# A helical minibinder on a DUF5666 domain

The binder covered a patch of β-strands and neighbouring loops on a DUF5666 domain-containing protein from unclassified Acidobacteriota. This surface combined small and nonpolar side chains with scattered lysines, an arginine and a histidine, and the binder's first two helices lay across it.

Target sequence: MLGEVVSVDPAGHTFTIKETVKGGEAKEVMFTFDEKGKVMVAGKPGRLEDLKAGDSVTVRYTEKDGNKVAQDLHVAKPAAAKAASK

Starting binder: SADEEYILRKLAIVRKIAAANIIELNKEGKGRKAIEQAIDIFEIAFPDKKINKRLARKARKEAKKISPGDLKGHLNLLDKLLEDYRKEEIALLN

Folding the sequences together gives this model.
Amino acid sequence: MLGEVVSVDPAGHTFTIKETVKGGEAKEVMFTFDEKGKVMVAGKPGRLEDLKAGDSVTVRYTEKDGNKVAQDLHVAKPAAAKAASK
Amino acid sequence: SADEEYILRKLAIVRKIAAANIIELNKEGKGRKAIEQAIDIFEIAFPDKKINKRLARKARKEAKKISPGDLKGHLNLLDKLLEDYRKEEIALLN
């Protein structure tokens, strides 16, 4: 899943992204972060609390009991992403 | 078309994340690691195993020819991967 970070609850181990969907209307999707999950920030190991609203993200996840459980995150900060666009 | 616009929007996000990783990791001479992460990001965005596996294999082969700290080389490889996918996917829409 691709999207943009909306909010993060590090204590609750959850986060919400605004998913890029066909038809242009974004939807918000909440994930539980797997306790064995990995966060990569700018290609390096990071933590769930490093996510901030506006960050571009890709999420690899599974579904357990109707919940989306995130296993891998790749996060780009807006400043680095802008530089990469040039 | 709406399908084409959706593909282009996803490619832009993939490039944004993957290129930022390439820039950061190339500071440490880790350009090949950054290409592996770019392939992971690309496969998350476009879960079509047939096309993804072929293009990923091609990208990994080309990455072996790029010096570890060659920022432009790795960025060009990323752009080629994404452009090859765009061309093949748009051809399928026609």
């Amino acid at each position: 899943m691709l999207g943009e970070v909306v909010s993060v609850d590090p204590a609750g181990h959850t986060f919400t992204i605004k998913e890029t969907v066909k038809g242009g209307e974004a939807k918000e999707v909440m994930f539980t972060f797997d306790e064995k999950g990995k966060v990569m920030v700018a290609g390096k190991p990071g933590r769930l609390e490093d996510l901030k609203a506006g960050d571009s993200v890709t999420v690899r996840y599974t579904e357990k009991d109707g919940n989306k459980v995130a296993q891998d995150l790749h996060v780009a900060k807006p400043a680095a992403a802008k530089a990469a666009s040039k | 078309s709406a399908d084409e616009e959706y593909i282009l929007r996803k490619l832009a996000i993939v490039r944004k994340i993957a290129a930022a990783n390439i820039i950061e990791l190339n500071k440490e001479g880790k350009g090949r690691k950054a290409i592996e992460q770019a392939i992971d990001i690309f496969e998350i965005a476009f879960p079509d195993k047939k096309i993804n596996k072929r293009l990923a294999r091609k990208a990994r082969k080309e990455a072996k020819k790029i010096s570890p700290g060659d920022l432009k080389g790795h960025l060009n490889l990323l752009d080629k991967l994404l452009e090859d996918y765009r061309k093949e996917e748009i051809a399928l829409l026609n």

All structures and binding effects described here were computed, and none was measured. Each design was built from the best design so far and compared with it.

## The first helix and its neighbour

Mutating the binder's Lys10 to Arg was predicted to be detrimental to binding. Both side chains packed against the target's Leu2, but with arginine the binder's Ile13 lost the target's Thr20, and its Gln37 lost a hydrogen bond to the backbone of the target's Gly43. Keeping the positive charge was apparently not enough, and the starting binder was retained.

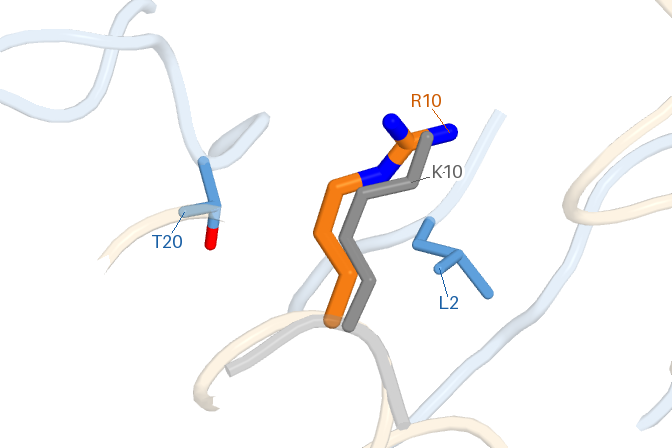
Lys10 to Arg beside the target's Leu2 and Thr20, with the old side chain gray, the new one orange and target residues blue. Only one of the repeated predictions is pictured each time, with dashes for its possible hydrogen bonds; the text follows the consensus of the predictions, so the two can differ.

With Ala19 to Leu and Asp40 to Phe, the complex was expected to form less readily. Ala19 had grazed the target's Ala84, whereas leucine found no stable partner. Phenylalanine packed on the target's Arg60 and His74, which aspartate had only brushed, but it removed a negative charge beside an arginine. That may have outweighed the packing, although either mutation could have been responsible.

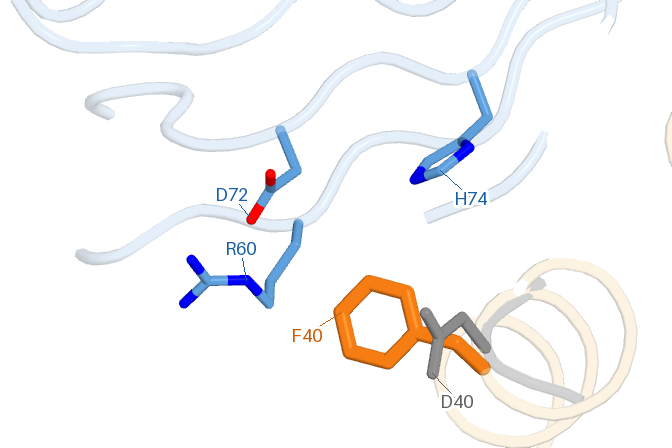
Asp40 to Phe with the target's Arg60, Asp72 and His74.

The combination of Tyr6 to Leu, Ala19 to Val and Glu28 to Asp left modelled affinity about where it was, and was not adopted. Leucine covered the same target loop as tyrosine, Thr20 through Lys22, and aspartate preserved the salt bridge to the target's Lys44. Valine had no lasting target contact. The replacements at positions 6 and 28 seemed to do their predecessors' jobs.

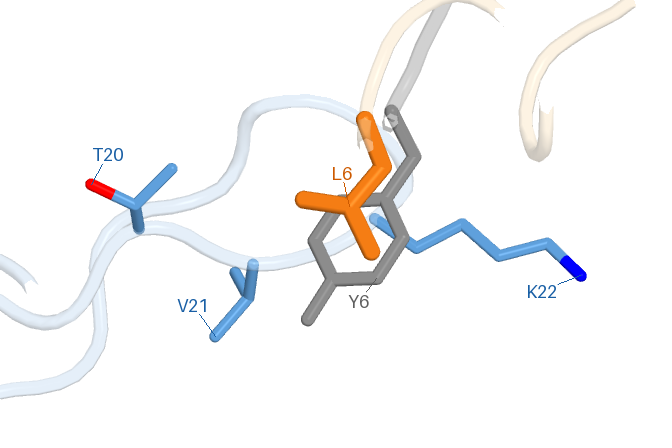
Tyr6 to Leu against the target's Thr20, Val21 and Lys22.

Pairing Arg9 to Lys with Lys10 to Arg was predicted to harm binding. Arg9 had hydrogen-bonded to the backbone of the target's Val21, while the shorter lysine merely skimmed Thr20. Arg10 again rested on the target's Leu2. Since Arg10 had been unfavorable alone, the cost of the missing hydrogen bond could not be separated out.

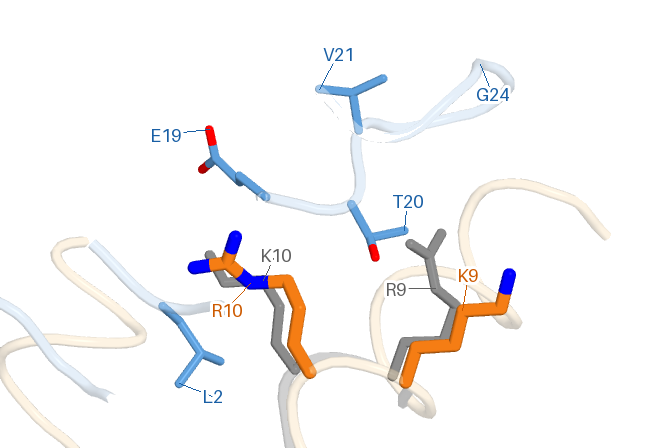
Arg9 to Lys and Lys10 to Arg near the target's Leu2, Thr20 and Val21.

## The central strands and the flanking loops

With Ala2 to Tyr, Asn21 to Asp and Ile41 to Gln, the complex was expected to form more readily, and this became the best design so far. Ala2 had hardly reached the target's Lys22; tyrosine now packed on Gly23. Asp21 kept asparagine's contacts with the target's Ala42 and Gly43, including the backbone hydrogen bond, and added a hydrogen bond to its His74.

On the second helix, Gln41 packed on the target's Thr58 and His74 as isoleucine had, but also hydrogen-bonded to both. Threonine and histidine carry polar groups that a hydrocarbon side chain can cover but cannot satisfy, so polar partners plausibly suited them. No mutation could be credited individually, and all three were carried forward.

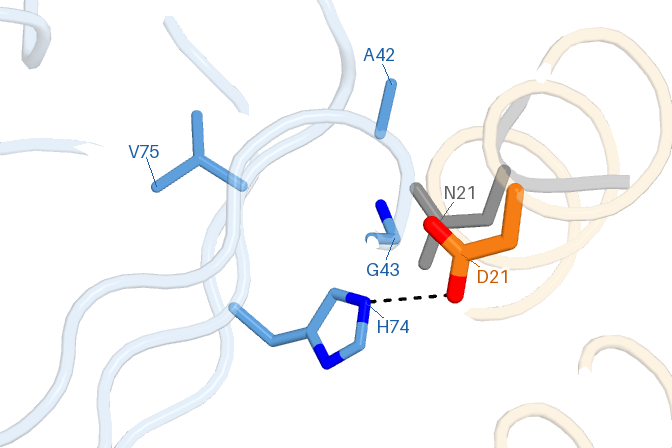
Asn21 to Asp with the target's Ala42, Gly43 and His74.

Together, Tyr6 to Phe, Ile17 to Met and Ala45 to Pro left modelled affinity far lower than before. Phe6 kept tyrosine's loop contacts, and Pro45 stayed on the target's Leu2. Met17 retained isoleucine's packing on the target's Ser56, Val57, Thr58 and His74 and extended to Val75 and Ala76. These contacts did not explain the decline. Proline lacks the backbone NH that helices use and may have strained the second helix, but it was not tested alone.

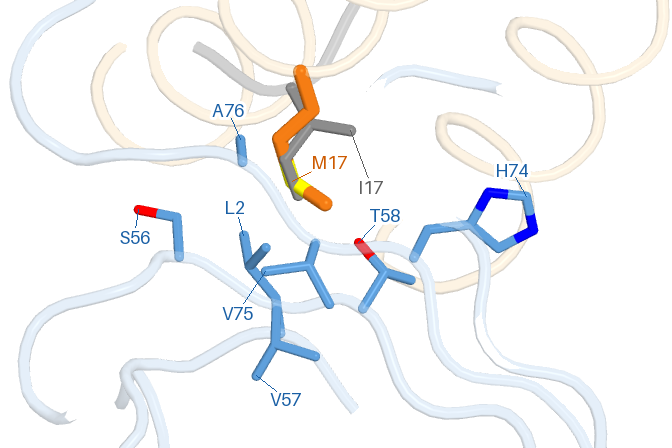
Ile17 to Met with the target's Ser56 to Thr58 and His74 to Ala76.

Lys10 to Val, on its own, was predicted to be highly detrimental. Valine still touched the target's Leu2, but farther along the helix the binder's Ile13, Lys16 and Ala20 lost the target's Gly3, Ser56 and Ala76, respectively. Valine is short, branched and a poor helix former. Taken with the arginine result, this suggested that lysine's slender, flexible chain fitted particularly well.

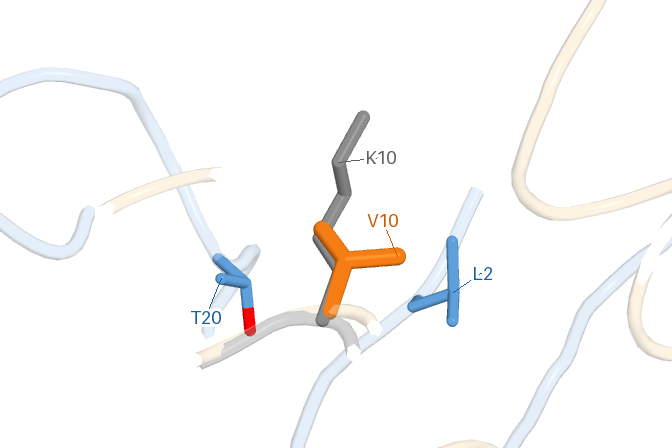
Lys10 to Val beside the target's Leu2 and Thr20.

After Tyr6 to Arg and Ile17 to Val, the complex was expected to form much less readily. No reliable binding arrangement emerged, so new contacts could not be assigned. Tyr6 had lain beside the target's Lys22, where another positive charge might be unwelcome, and valine offered less bulk for the strands that Ile17 had covered. Both explanations remained conjectures.

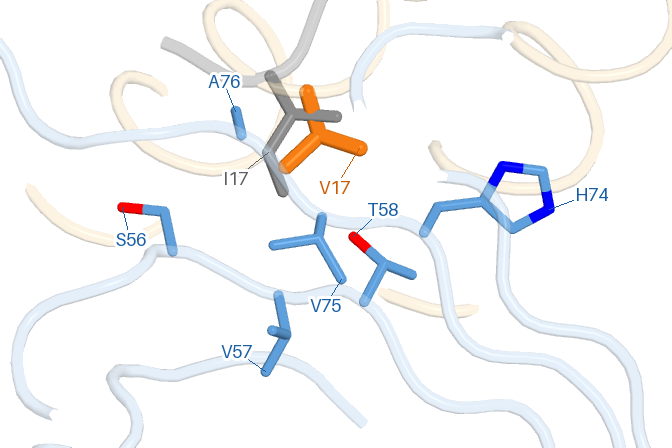
Ile17 to Val with the target's Ser56 to Thr58 and His74 to Ala76.

## The charged rim and the packing within it

Asp40 to Gln lowered the modelled affinity. In the best design so far, Asp40 had settled into a salt bridge with the target's Arg60. Neutral glutamine made no consistent target contact, and the binder's Ile44 also lost its packing on that arginine. This single mutation supported what the phenylalanine design had suggested: position 40 benefited from a negative charge.

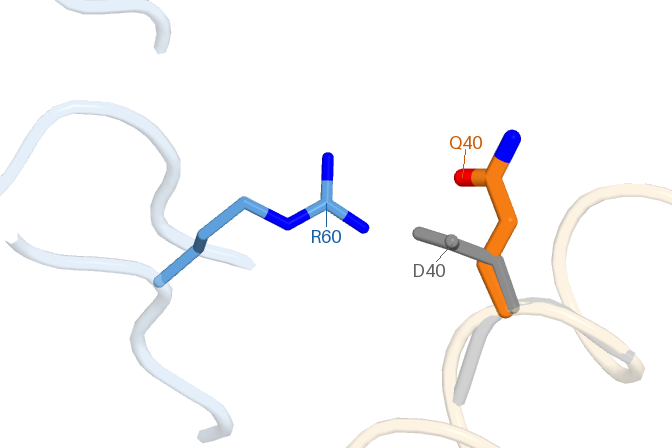
Asp40 to Gln beside the target's Arg60.

Glu28 to Tyr was predicted to be detrimental to binding. Glutamate had formed a salt bridge with the target's Lys44, and tyrosine made no lasting contact in its place. The binder's Glu24 gained packing on that lysine, apparently without making up the loss. Because aspartate had been tolerated at position 28, charge probably mattered more than exact length.

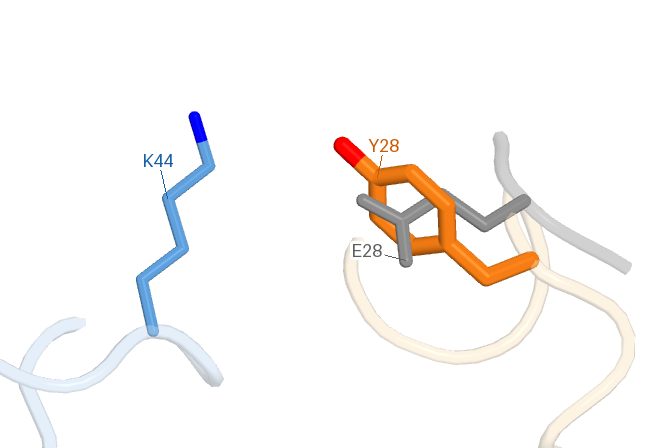
Glu28 to Tyr beside the target's Lys44.

With Ile17 to Ser and Ile44 to Val, the complex was expected to form less readily. Small, polar serine gave up isoleucine's packing across the strands and only brushed the target's His74, Val75 and Ala76. Val44 kept the target's Thr58 and Arg60 and added Met1. Lost packing at position 17 was the likelier cause, though the mutations were not separated.

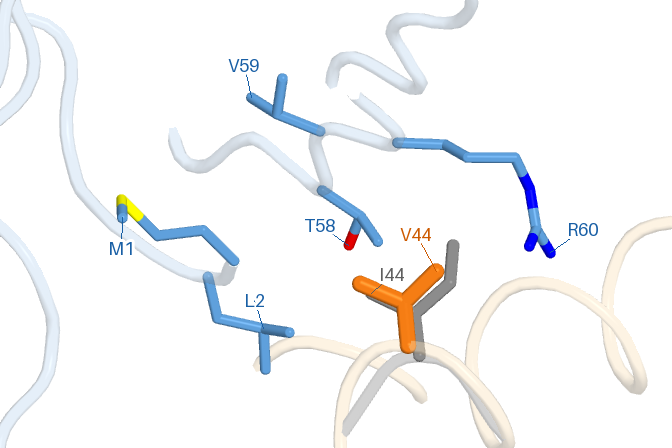
Ile44 to Val among the target's Met1, Thr58 and Arg60.

Tyr6 to Gly left modelled affinity lower than before. Without a side chain, position 6 scarcely met the target's Val21 and Lys22, and the binder shifted on the surface. Its Tyr2 lost the target's Gly23, and its Asp3 lost the salt bridge to Lys22. A bulky residue at position 6 seemed to seat this end of the helix, which glycine's flexibility may also have loosened.

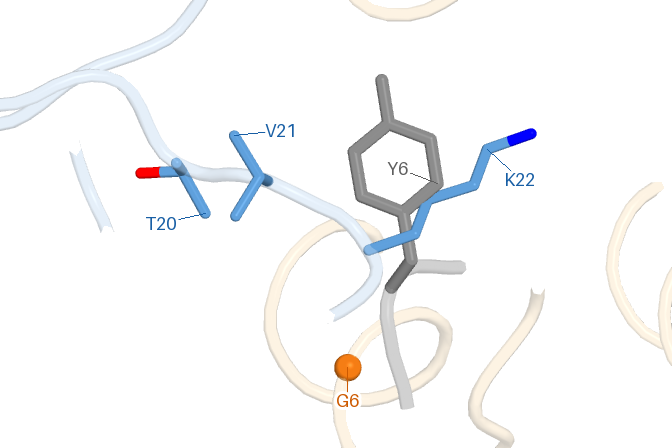
Tyr6 to Gly against the target's Thr20, Val21 and Lys22.

## The binder's body and the edges of the site

Mutating the binder's Phe42 to Leu and its own His74 to Phe was predicted to benefit binding, and both mutations entered the best design so far. These positions, in the second and fourth helices, made no stable target contact before or after. Elsewhere, the binder's Ala20 gained packing on the target's Ala80, and Leu25 and Gln37 on its Gly43, while some contacts with the strands disappeared. The mutations may have adjusted how the binder's helices sat together, but the contacts did not establish a cause.

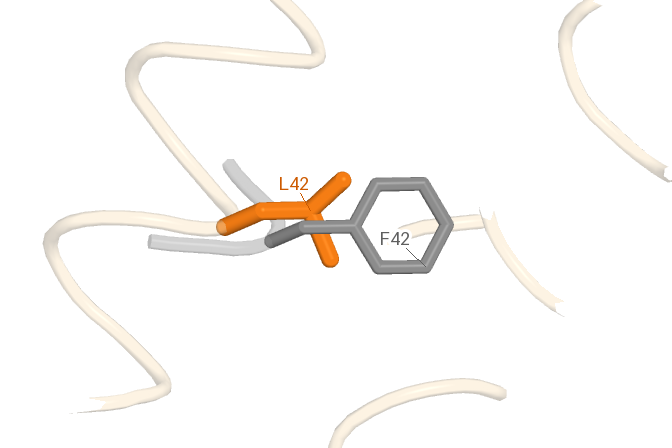
Phe42 to Leu, with no target residue close enough to be drawn.

With Asp3 to Trp and Glu28 to Trp, the complex was expected to form less readily. Trp3 still packed on the target's Lys22 but could not replace aspartate's salt bridge, and Trp28 lost hold of the target's Lys44. The binder's Glu24 formed its own bridge to Lys44, yet large aromatic rings still appeared to be poor substitutes for the two acids.

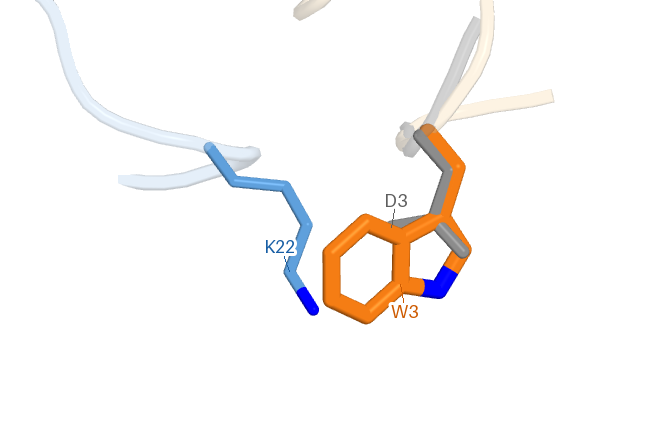
Asp3 to Trp beside the target's Lys22.

Ala19 to Met left modelled affinity essentially unchanged and was not kept. Methionine packed on the target's Ala84, which alanine had only grazed, while the binder's Lys16 lost the target's Ala81. As with leucine and valine earlier, there was no sign that extra bulk helped at this peripheral position.

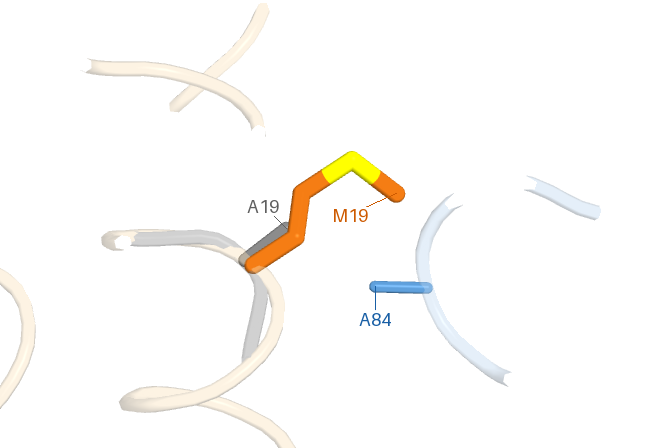
Ala19 to Met beside the target's Ala84.

Combining Asp21 to Arg with Glu28 to Ile was predicted to be strongly detrimental. Arg21 kept the hydrogen bond to the backbone of the target's Gly43 but packed on Met40 in place of Ala42. Ile28 abandoned the salt bridge to the target's Lys44, and the bridge between the binder's Asp3 and the target's Lys22 also vanished. Removing two acids and adding a base near a target lysine probably made the charges less complementary.

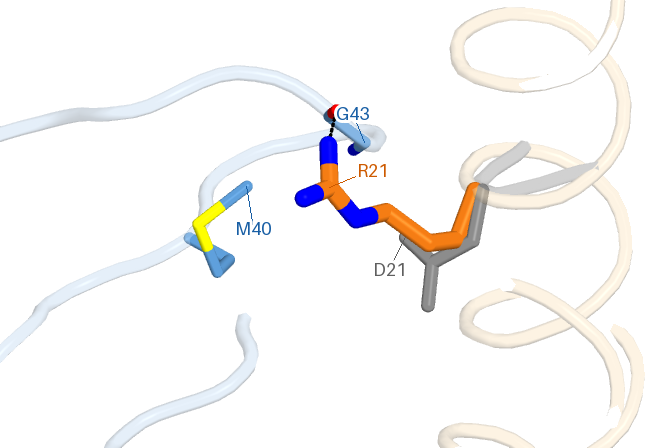
Asp21 to Arg near the target's Met40 and Gly43, with the old binder laid onto the new pose.

With Ala20 to Val, the complex was expected to form more readily, and the mutation was kept. Alanine had packed only on the target's Ala80, whereas valine reached Ala42, Ala76, Ala80 and Ala81. Its additional methyl groups apparently filled a small nonpolar hollow between the target's loop, strand and helix. The binder's Lys16 lost the target's Ala81, while its Asp40 gained packing on the target's His74.

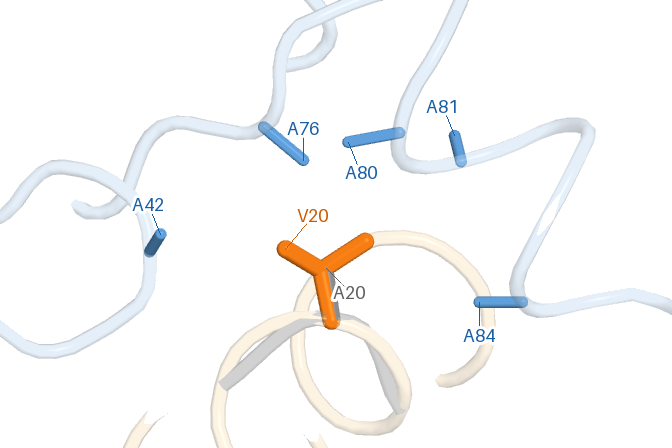
Ala20 to Val among the target's Ala42, Ala76, Ala80 and Ala81.

## The whole interface

The best design overall carried Ala2 to Tyr, Ala20 to Val, Asn21 to Asp, Ile41 to Gln, Phe42 to Leu and His74 to Phe. It was predicted to bind far better than the starting binder, with a confidently modelled interface.

Its sequence: SYDEEYILRKLAIVRKIAAVDIIELNKEGKGRKAIEQAIDQLEIAFPDKKINKRLARKARKEAKKISPGDLKGFLNLLDKLLEDYRKEEIALLN

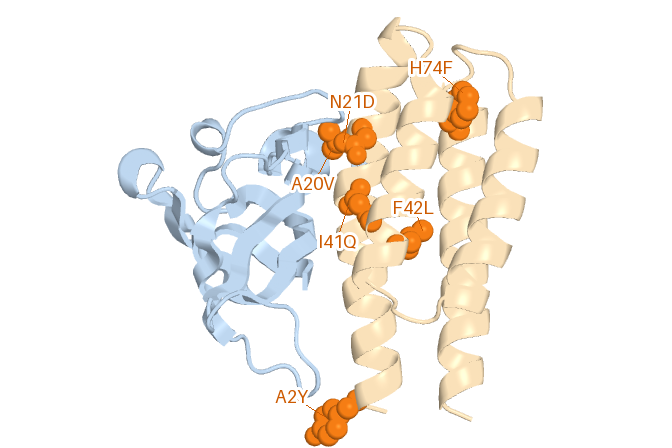
The final complex, with the target pale blue, the binder pale orange and side chains that differ from the start as orange spheres.

The predictions favored nonpolar packing along the binder's first helix: a bulky residue such as Tyr6 on the target's Thr20 to Lys22 loop, Ile13 and Ile17 on the strands, and Val20 among the target's alanines. Lysine was preferred at binder position 10, against the target's Leu2. The binder's Arg9, Asp21 and Gln37 hydrogen-bonded to the target's backbone, and Gln41 offered a polar partner for its Thr58. Around the rim, the predictions favored acids at binder positions 3, 28 and 40, facing the target's Lys22, Lys44 and Arg60, with the clearest evidence for the latter two.

They argued against neutralizing those acids, stripping the side chain from position 6, or putting arginine or valine at position 10. On the weaker evidence of combined mutations, they also discouraged a smaller residue at 17, arginine at 6 or 21, and proline at 45.